# Design review: a nanobody against MTH_191

The target was MTH_191, a putative glutamine amidotransferase from Methanothermobacter thermautotrophicus, and the binder was a 119-residue nanobody.

Target sequence: CGIAGVVYKDGKLHSVGADMTRMLHALQHRGPDSAGFAIYGGLGLEENDYLLNIEVKDKPGLLDMVKETVELVSPIGSDEVIPSVENHIIYRCRITLESFSQLKPLIMDIDSIDDVIVLNGSHSFEMIKDVGSVLEIADRYDTWSKKGTHAIGHTRFSTESIVDRYHAHPFQSYIIPDITVVHNGQITNYWKIREPLERKGHIFETNNDTECIVHYVADKLASGYSLEEALEQSVKDMDGPFSYIVGTPQGVGIAKDQLGLRPGVMAENDEVFAVASEEVSLREVMDTSEVEQISPGEVRVYEI

Starting nanobody: EVQLVESGGGLVQPGGSLRLSCAASGFTFSSYAMAWYRQAPGKGRELVAGISSGGNTDYADSVKGRFTISRDNAKNTLYLQMNSLRPEDTAVYYCVARIWTHSGYSKYWGQGTLVTVSS

In silico complex, binder last:
Amino acid sequence: CGIAGVVYKDGKLHSVGADMTRMLHALQHRGPDSAGFAIYGGLGLEENDYLLNIEVKDKPGLLDMVKETVELVSPIGSDEVIPSVENHIIYRCRITLESFSQLKPLIMDIDSIDDVIVLNGSHSFEMIKDVGSVLEIADRYDTWSKKGTHAIGHTRFSTESIVDRYHAHPFQSYIIPDITVVHNGQITNYWKIREPLERKGHIFETNNDTECIVHYVADKLASGYSLEEALEQSVKDMDGPFSYIVGTPQGVGIAKDQLGLRPGVMAENDEVFAVASEEVSLREVMDTSEVEQISPGEVRVYEI
Amino acid sequence: EVQLVESGGGLVQPGGSLRLSCAASGFTFSSYAMAWYRQAPGKGRELVAGISSGGNTDYADSVKGRFTISRDNAKNTLYLQMNSLRPEDTAVYYCVARIWTHSGYSKYWGQGTLVTVSS
Repeated sequence: CGIAGVVYKDGKLHSVGADMTRMLHALQHRGPDSAGFAIYGGLGLEENDYLLNIEVKDKPGLLDMVKETVELVSPIGSDEVIPSVENHIIYRCRITLESFSQLKPLIMDIDSIDDVIVLNGSHSFEMIKDVGSVLEIADRYDTWSKKGTHAIGHTRFSTESIVDRYHAHPFQSYIIPDITVVHNGQITNYWKIREPLERKGHIFETNNDTECIVHYVADKLASGYSLEEALEQSVKDMDGPFSYIVGTPQGVGIAKDQLGLRPGVMAENDEVFAVASEEVSLREVMDTSEVEQISPGEVRVYEI
Repeated sequence: EVQLVESGGGLVQPGGSLRLSCAASGFTFSSYAMAWYRQAPGKGRELVAGISSGGNTDYADSVKGRFTISRDNAKNTLYLQMNSLRPEDTAVYYCVARIWTHSGYSKYWGQGTLVTVSS
């Protein structure tokens, strides 16, 4: 698995989709089976609007049921259908909600429809995750043209028995708006982390340890921690070899376990901060001789 | 205009107690996470305790079991009950309001109230 992040310091729109596509492609070595992107800052939605991203089996009447369910809550603005593999489509639509608190309940209502899975709902970032190689996914969703201020991404090679769009990174929490995580490694005490979060009312959709990370970080932020403080506490509480990148509407954060067993490098110039599992990925977005290794237990936060 | 006004600081002997209050105005208090930070002389600000909009609490290790954060949404007031005070608790204590939005998060700081723990 490989993870990458890029942040443009000036807070203006840049070709981060192309940047992340090149960075993730450079991390693919053998048998890639999924990739994912969270591209922040370029979606351009009105204040109370959200983008829903829905996987729908391609059969008669099903998309109409999805639209009807959405329309009980919000008129549908712009929408599109993206054909995908394995007899599915990706339906994307813009909606208007009175408050953020309506988003998760709507997602749960749509998820209750057989053969329908909501991949995400968001305001400030676009999530793209699918099965296939980075280049196949980039062509399918046109990641090359996507603009933003920062992005995080993940690519996976065939080391697991289950490959689908829903279990691909990034993972998202809905306790607070637009928090995403990509992760390389393993959280060996994830059950100890998960149980208290479930008691606080966090709803876990998978058994993936990365979902545990995103809920943990979101919980700390919701409790008044800064991003840096949340990440620092995670390094103390979580066991196992891990590196993760968190995306927020304001930037990214990076954390590495105290043993420092997973590879990770970062670099920075006047315009750009970048982090990646391998140096070859970093060099897709900057030309520098000063590459830092991410130290054991290190936390780093870049906010625009 | 958002305002956070701390009160309740003062001089207290080791082992004593104080209750800090923070009066909030200019925003919908019940929607915000609230926190107490402190800054000892010559040191950076550090998180003491946080409370979510829904009432879930979290504490720094150095104060667990001694301090209790609470909120009264009807009065727009945040509290910190500090028991078993130690000289190392001497600091300026700040009330902080935070909310995460789809644009990132906003945070607001109070002016601070001085707590001195000395015999």

The site considered here included the target's helical stretch D219 to S223, the adjoining loop G224 to S226, and surface around Y50, H123, I176 and Q250. Numbering runs sequentially along each chain, not by an antibody scheme. All structures and binding outcomes below were computed, not measured.

## Step 1: A33I and S53T

A33I in CDR1 and S53T in CDR2 enlarged two small side chains. Neither had assignable contacts, because the starting nanobody could not be placed reliably on the target. The edited binder ended up with equally poor predicted binding. Its placement stayed uncertain, and the starting design remained the current lead.

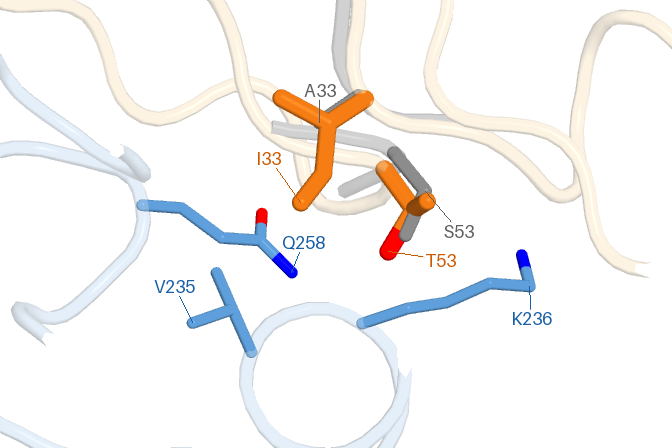
A33I and S53T near target V235, K236 and Q258, with the old binder overlaid on the new pose, old side chains gray, new ones orange and target residues blue. The close-ups each come from a single predicted structure, whose polar contacts are dashed; the text counts only contacts that most of the models share.

## Step 2: A35S

A35S added a hydroxyl to a CDR1 alanine with no known partners. Benchmarked against the current lead, the variant ranked just as low for predicted binding. It found no dependable pose either and was dropped.

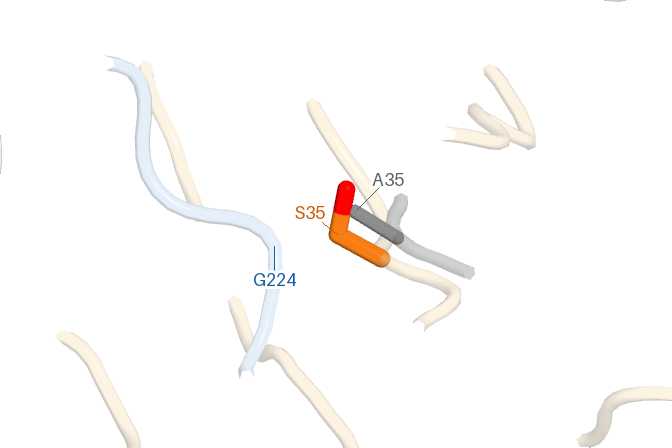
A35S shown with target G224.

## Step 3: A33I and K107Q

A33I was paired with K107Q, which removed a positive charge from CDR3 of the still unplaced nanobody. This variant was predicted to bind far more strongly and became the current lead.

A defined pose emerged, with I33 resting against target A222 and Q107 making no lasting contact. Isoleucine plausibly suited that small nonpolar side chain, but it had not helped in step 1, and neither edit was tested alone on the starting design.

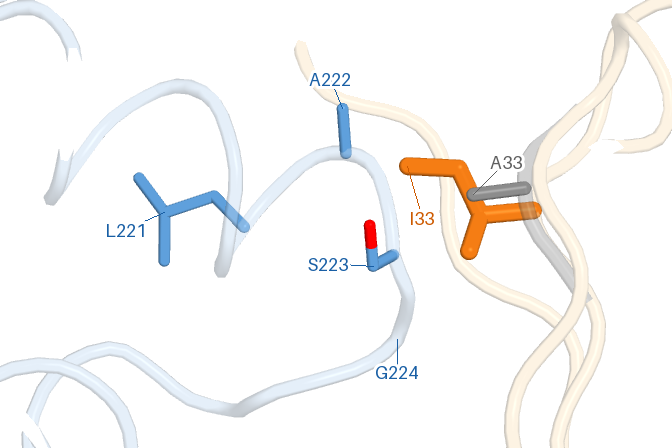
A33I shown with target L221, A222, S223 and G224.

## Step 4: W100F

W100F shrank the CDR3 aromatic residue that lay against target I176 and L221. The binder bearing it was expected to stick far worse than the current lead, so W100 stayed. The variant no longer had a reliable pose, suggesting that phenylalanine could not replace the broad indole ring on this hydrophobic patch.

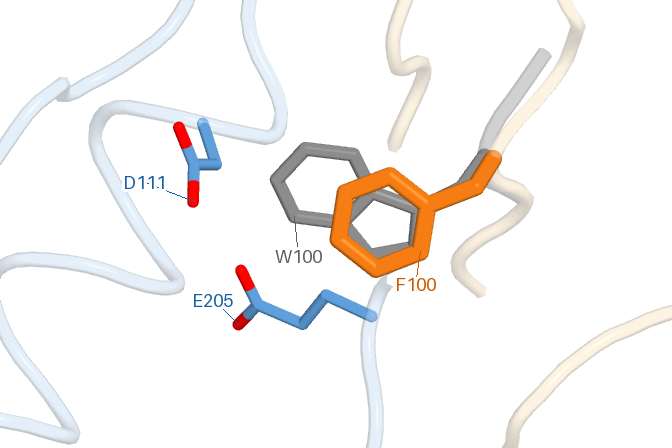
W100F near target D111 and E205, with the old binder overlaid on the new pose.

## Step 5: I33A and S106T

I33A removed the bulk that met target A222, while S106T changed a CDR3 residue with no regular partner. The computed binding verdict was about steady, and neither edit was kept.

A33 only grazed target A222, S223 and G224. Elsewhere, binder I51 gained a backbone-to-backbone hydrogen bond with target S223, binder R98 a salt bridge with target E229, and binder W100 contact with target I179. These may have offset the lost packing.

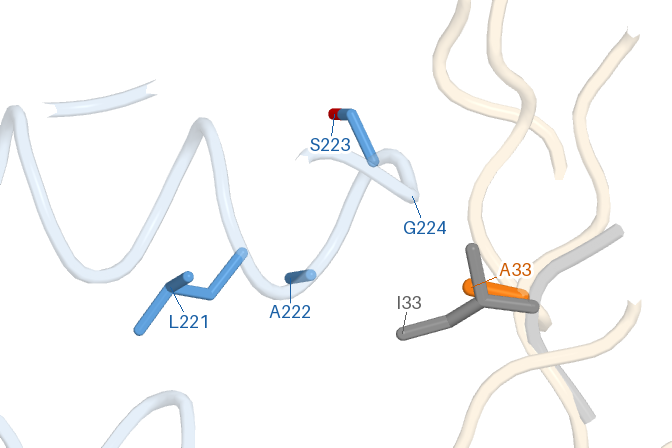
I33A shown with target L221 to G224.

## Step 6: I33A, A35S and Q107S

I33A was combined with A35S and Q107S. Beforehand, I33 rested on target A222, A35 brushed target G224, and Q107 had no stable contact. Following these edits, the target was predicted to be bound better, and all three entered the current lead.

A33 lightly touched target L221 to G224, S35 still brushed G224, and S107 stayed unengaged. Binder R98 gained packing against target Y225. The nanobody may have settled more favorably, though no single edit could be credited.

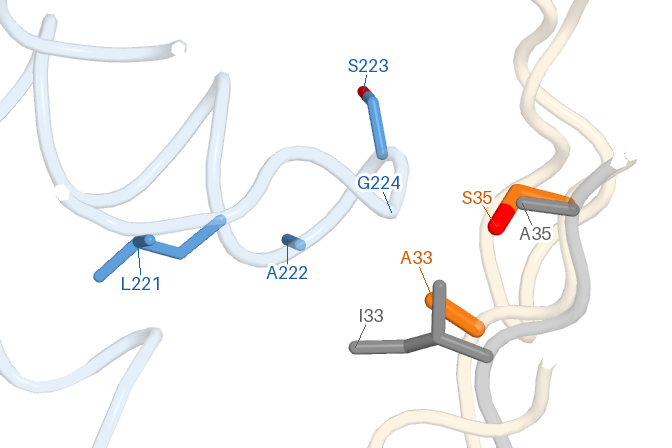
I33A and A35S shown with target L221 to G224.

## Step 7: S53T, I99Y and S107Q

These edits enlarged S53, I99 and S107, none of which consistently met the target. The binder ended up with about the same modelled binding, and the current lead stood.

Of the three, only T53 reached the target, skimming A222. Binder I51 gained its backbone bond to target S223, but binder D58 approached target D219, and repulsion between the acids may have cancelled any benefit.

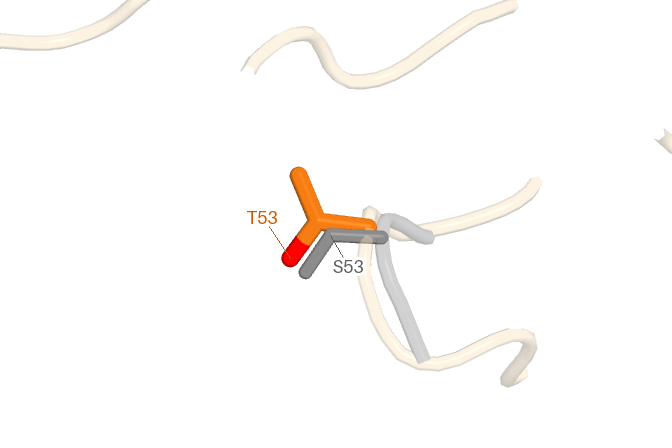
S53T, with no target residue close enough to draw.

## Step 8: A33I

A33I alone replaced the alanine that lightly touched target L221 to G224. Against the current lead, the variant ranked far lower for predicted binding and was discarded.

It could not be placed with confidence, so no contacts explained the loss. Since isoleucine had been accommodated in step 3, its effect appeared to depend on the surrounding sequence.

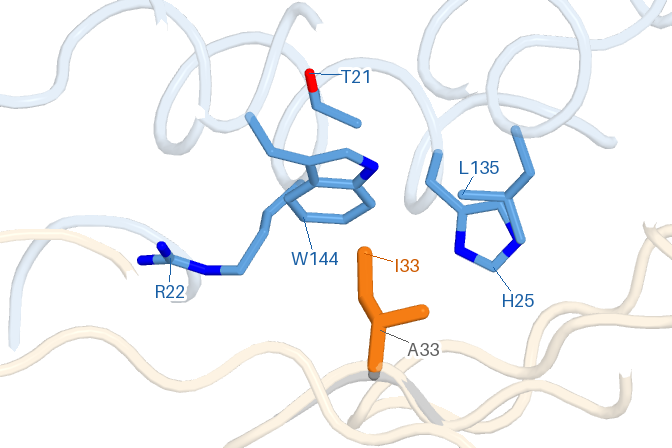
A33I near target T21, R22, H25, L135 and W144, with the old binder overlaid on the new pose.

## Step 9: S53T

S53T alone added a methyl group to a serine without a persistent contact. The variant was predicted to bind about as strongly as the current lead and was not adopted.

T53 skimmed target A222, binder I51 bonded to the target S223 backbone, and binder D58 formed a salt bridge with target K200 while nearing D219. However, binder R98 lost its packing against target Y225, and binder H102 lost hydrogen bonds to target H123 and the E47 backbone. Gains and losses seemed to balance.

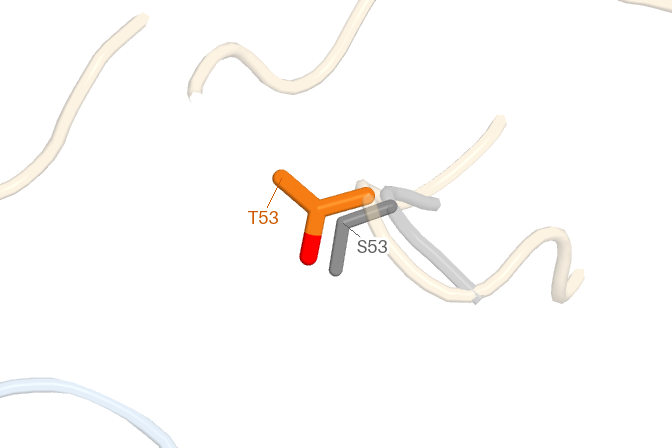
S53T, with no target residue within drawing distance.

## Step 10: A33I and S53T

A33I and S53T were then made together, where A33 had grazed target L221 to G224 and S53 had no regular partner. The binder bearing both was expected to stick slightly better, and it became the current lead.

I33 lay against target A222 and S223, while T53 made no lasting contact. Binder Y37 gained a hydrogen bond to the target G224 backbone, although binder R98 lost its packing with target Y225 and binder D58 neared target D219. Neither edit had helped alone, so threonine may have helped accommodate isoleucine; the contacts did not show how.

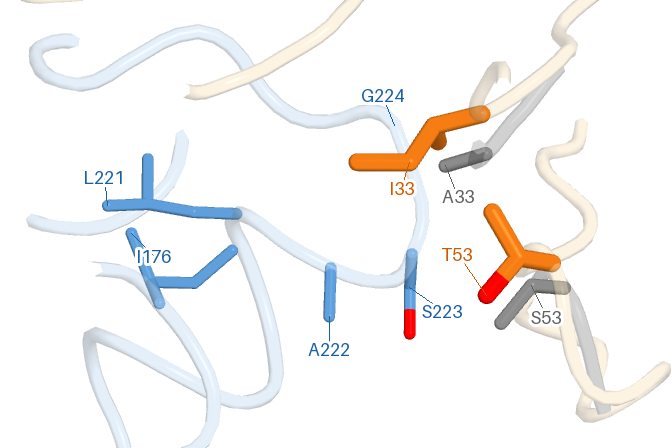
A33I and S53T shown with target I176 and L221 to G224.

## Step 11: S31D and I33V

S31D put a charge at an unengaged CDR1 position, and I33V shortened the side chain lying against target A222 and S223. The computed verdict was slightly worsened binding, and both were dropped.

V33 kept both partners and D31 found none. Reduced nonpolar surface or the added charge could have been responsible.

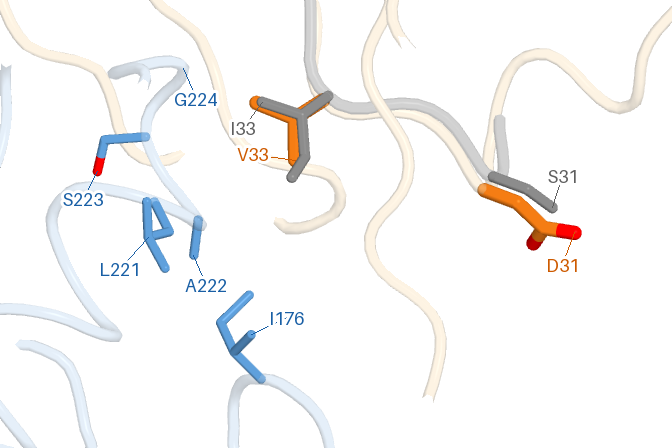
I33V and S31D shown with target I176 and L221 to G224.

## Step 12: I33A, A97T and S107Q

I33A trimmed the residue covering target A222 and S223, while A97T and S107Q changed CDR3 positions without stable contacts. Following these edits, the target was predicted to be bound about as well as by the current lead, which was retained.

A33 packed only against S223, and T97 and Q107 stayed unengaged. Binder S35 settled against target G224 and took over the backbone hydrogen bond from binder Y37. Binder H102 met target E47, and binder D58 was no longer near target D219. These shifts possibly compensated for the smaller side chain.

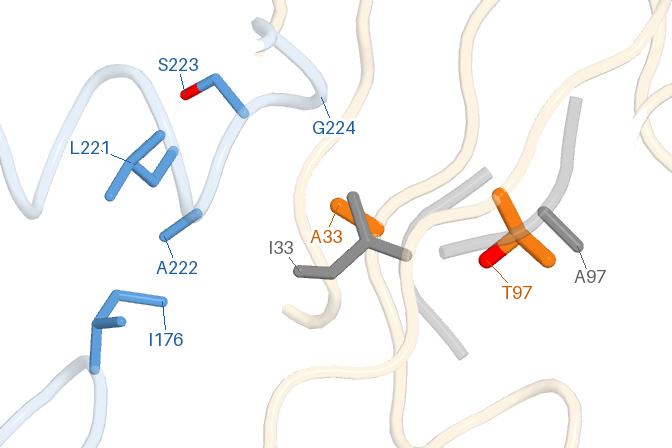
I33A and A97T shown with target I176 and L221 to G224.

## Step 13: N56Q, R98G and Y105H

Before these edits, N56 in CDR2 brushed target K200. In CDR3, R98 hydrogen-bonded to the target G224 backbone, and Y105 both packed against target Q250 and bonded to it through its own backbone. The variant ended up with roughly unchanged predicted binding and was not carried forward.

G98 lost contact, H105 kept only the backbone bond, and binder H102 lost its bond to target S124. In exchange, Q56 lay against target K200 and bonded to its backbone. Binder D58 gained a salt bridge with target K200 and packing with S223, and binder W100 reached target T248. The gains may have masked the losses.

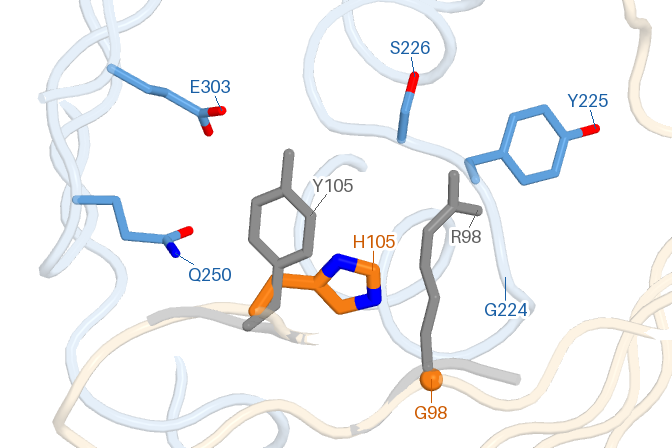
Y105H and R98G shown with target G224, Y225, S226, Q250 and E303.

## Step 14: S52E and H102S

S52E placed an acid where a CDR2 serine had grazed target A222. H102S removed a CDR3 ring that hydrogen-bonded to target Y50 and nestled against Y50, H123 and P177. Benchmarked against the current lead, the variant ranked lower for predicted binding and was rejected.

S102 kept contact with H123 and a backbone bond to target S124, but lost Y50 and P177. E52 formed a salt bridge with target K200, packed against A222 and S223 and hydrogen-bonded to S223, but replaced binder D58 as the acid near target D219. Binder S103 gained a hydrogen bond to target H123, while binder I33 lost target S223. The missing ring or the crowding glutamate may have outweighed the new bonds.

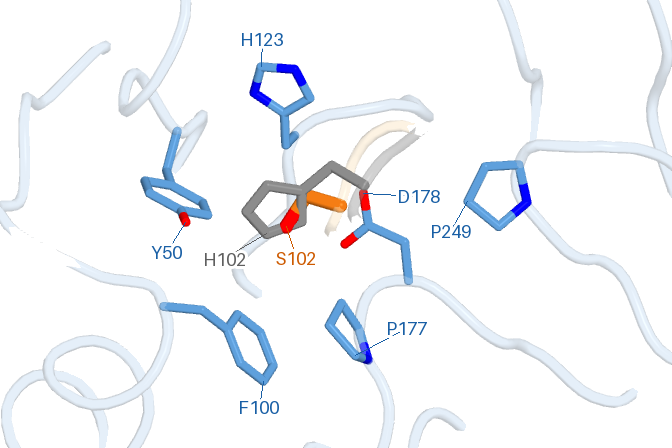
H102S shown with target Y50, F100, H123, P177, D178 and P249.

## The resulting design and what the target favored

The best design came from step 10 and carried A33I, A35S, S53T and K107S. Its predicted binding was far better than that of the start, with moderate confidence in the interface.

Final nanobody: EVQLVESGGGLVQPGGSLRLSCAASGFTFSSYIMSWYRQAPGKGRELVAGISTGGNTDYADSVKGRFTISRDNAKNTLYLQMNSLRPEDTAVYYCVARIWTHSGYSSYWGQGTLVTVSS

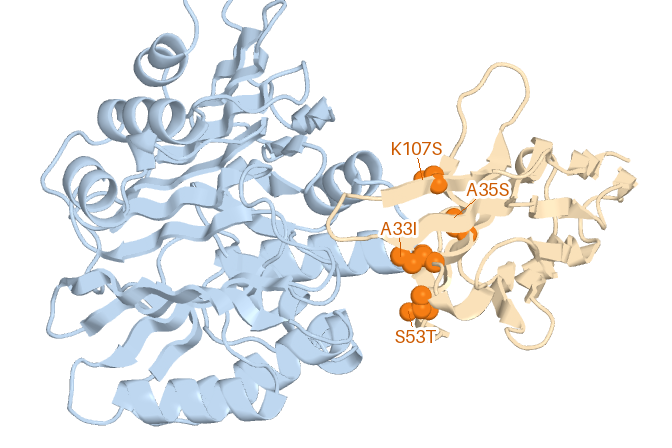
The final complex, with the target pale blue, the binder pale orange and side chains that differ from the start as orange spheres.

The predictions favored a large aromatic at binder position 100, where tryptophan covered target I176, I179 and L221. They probably also favored a hydrogen-bonding ring at binder position 102, against target Y50, H123 and P177, although H102 was never edited alone.

Three unedited binder residues supported the interface. Y37 hydrogen-bonded to target G224 and E229, L47 rested on target Y225, and D58 paired with target K220 and bonded to Y225. Binder R98 and Y105 also made contacts but were replaceable alongside N56Q.

At binder position 33, facing target A222 and S223, the predictions accepted alanine or isoleucine depending on context, so that position is best evaluated together with 35, 53 and 107. They argued against W100F, against S52E with H102S, against adding I33 to the S35 and S107 background without T53, and mildly against S31D with I33V.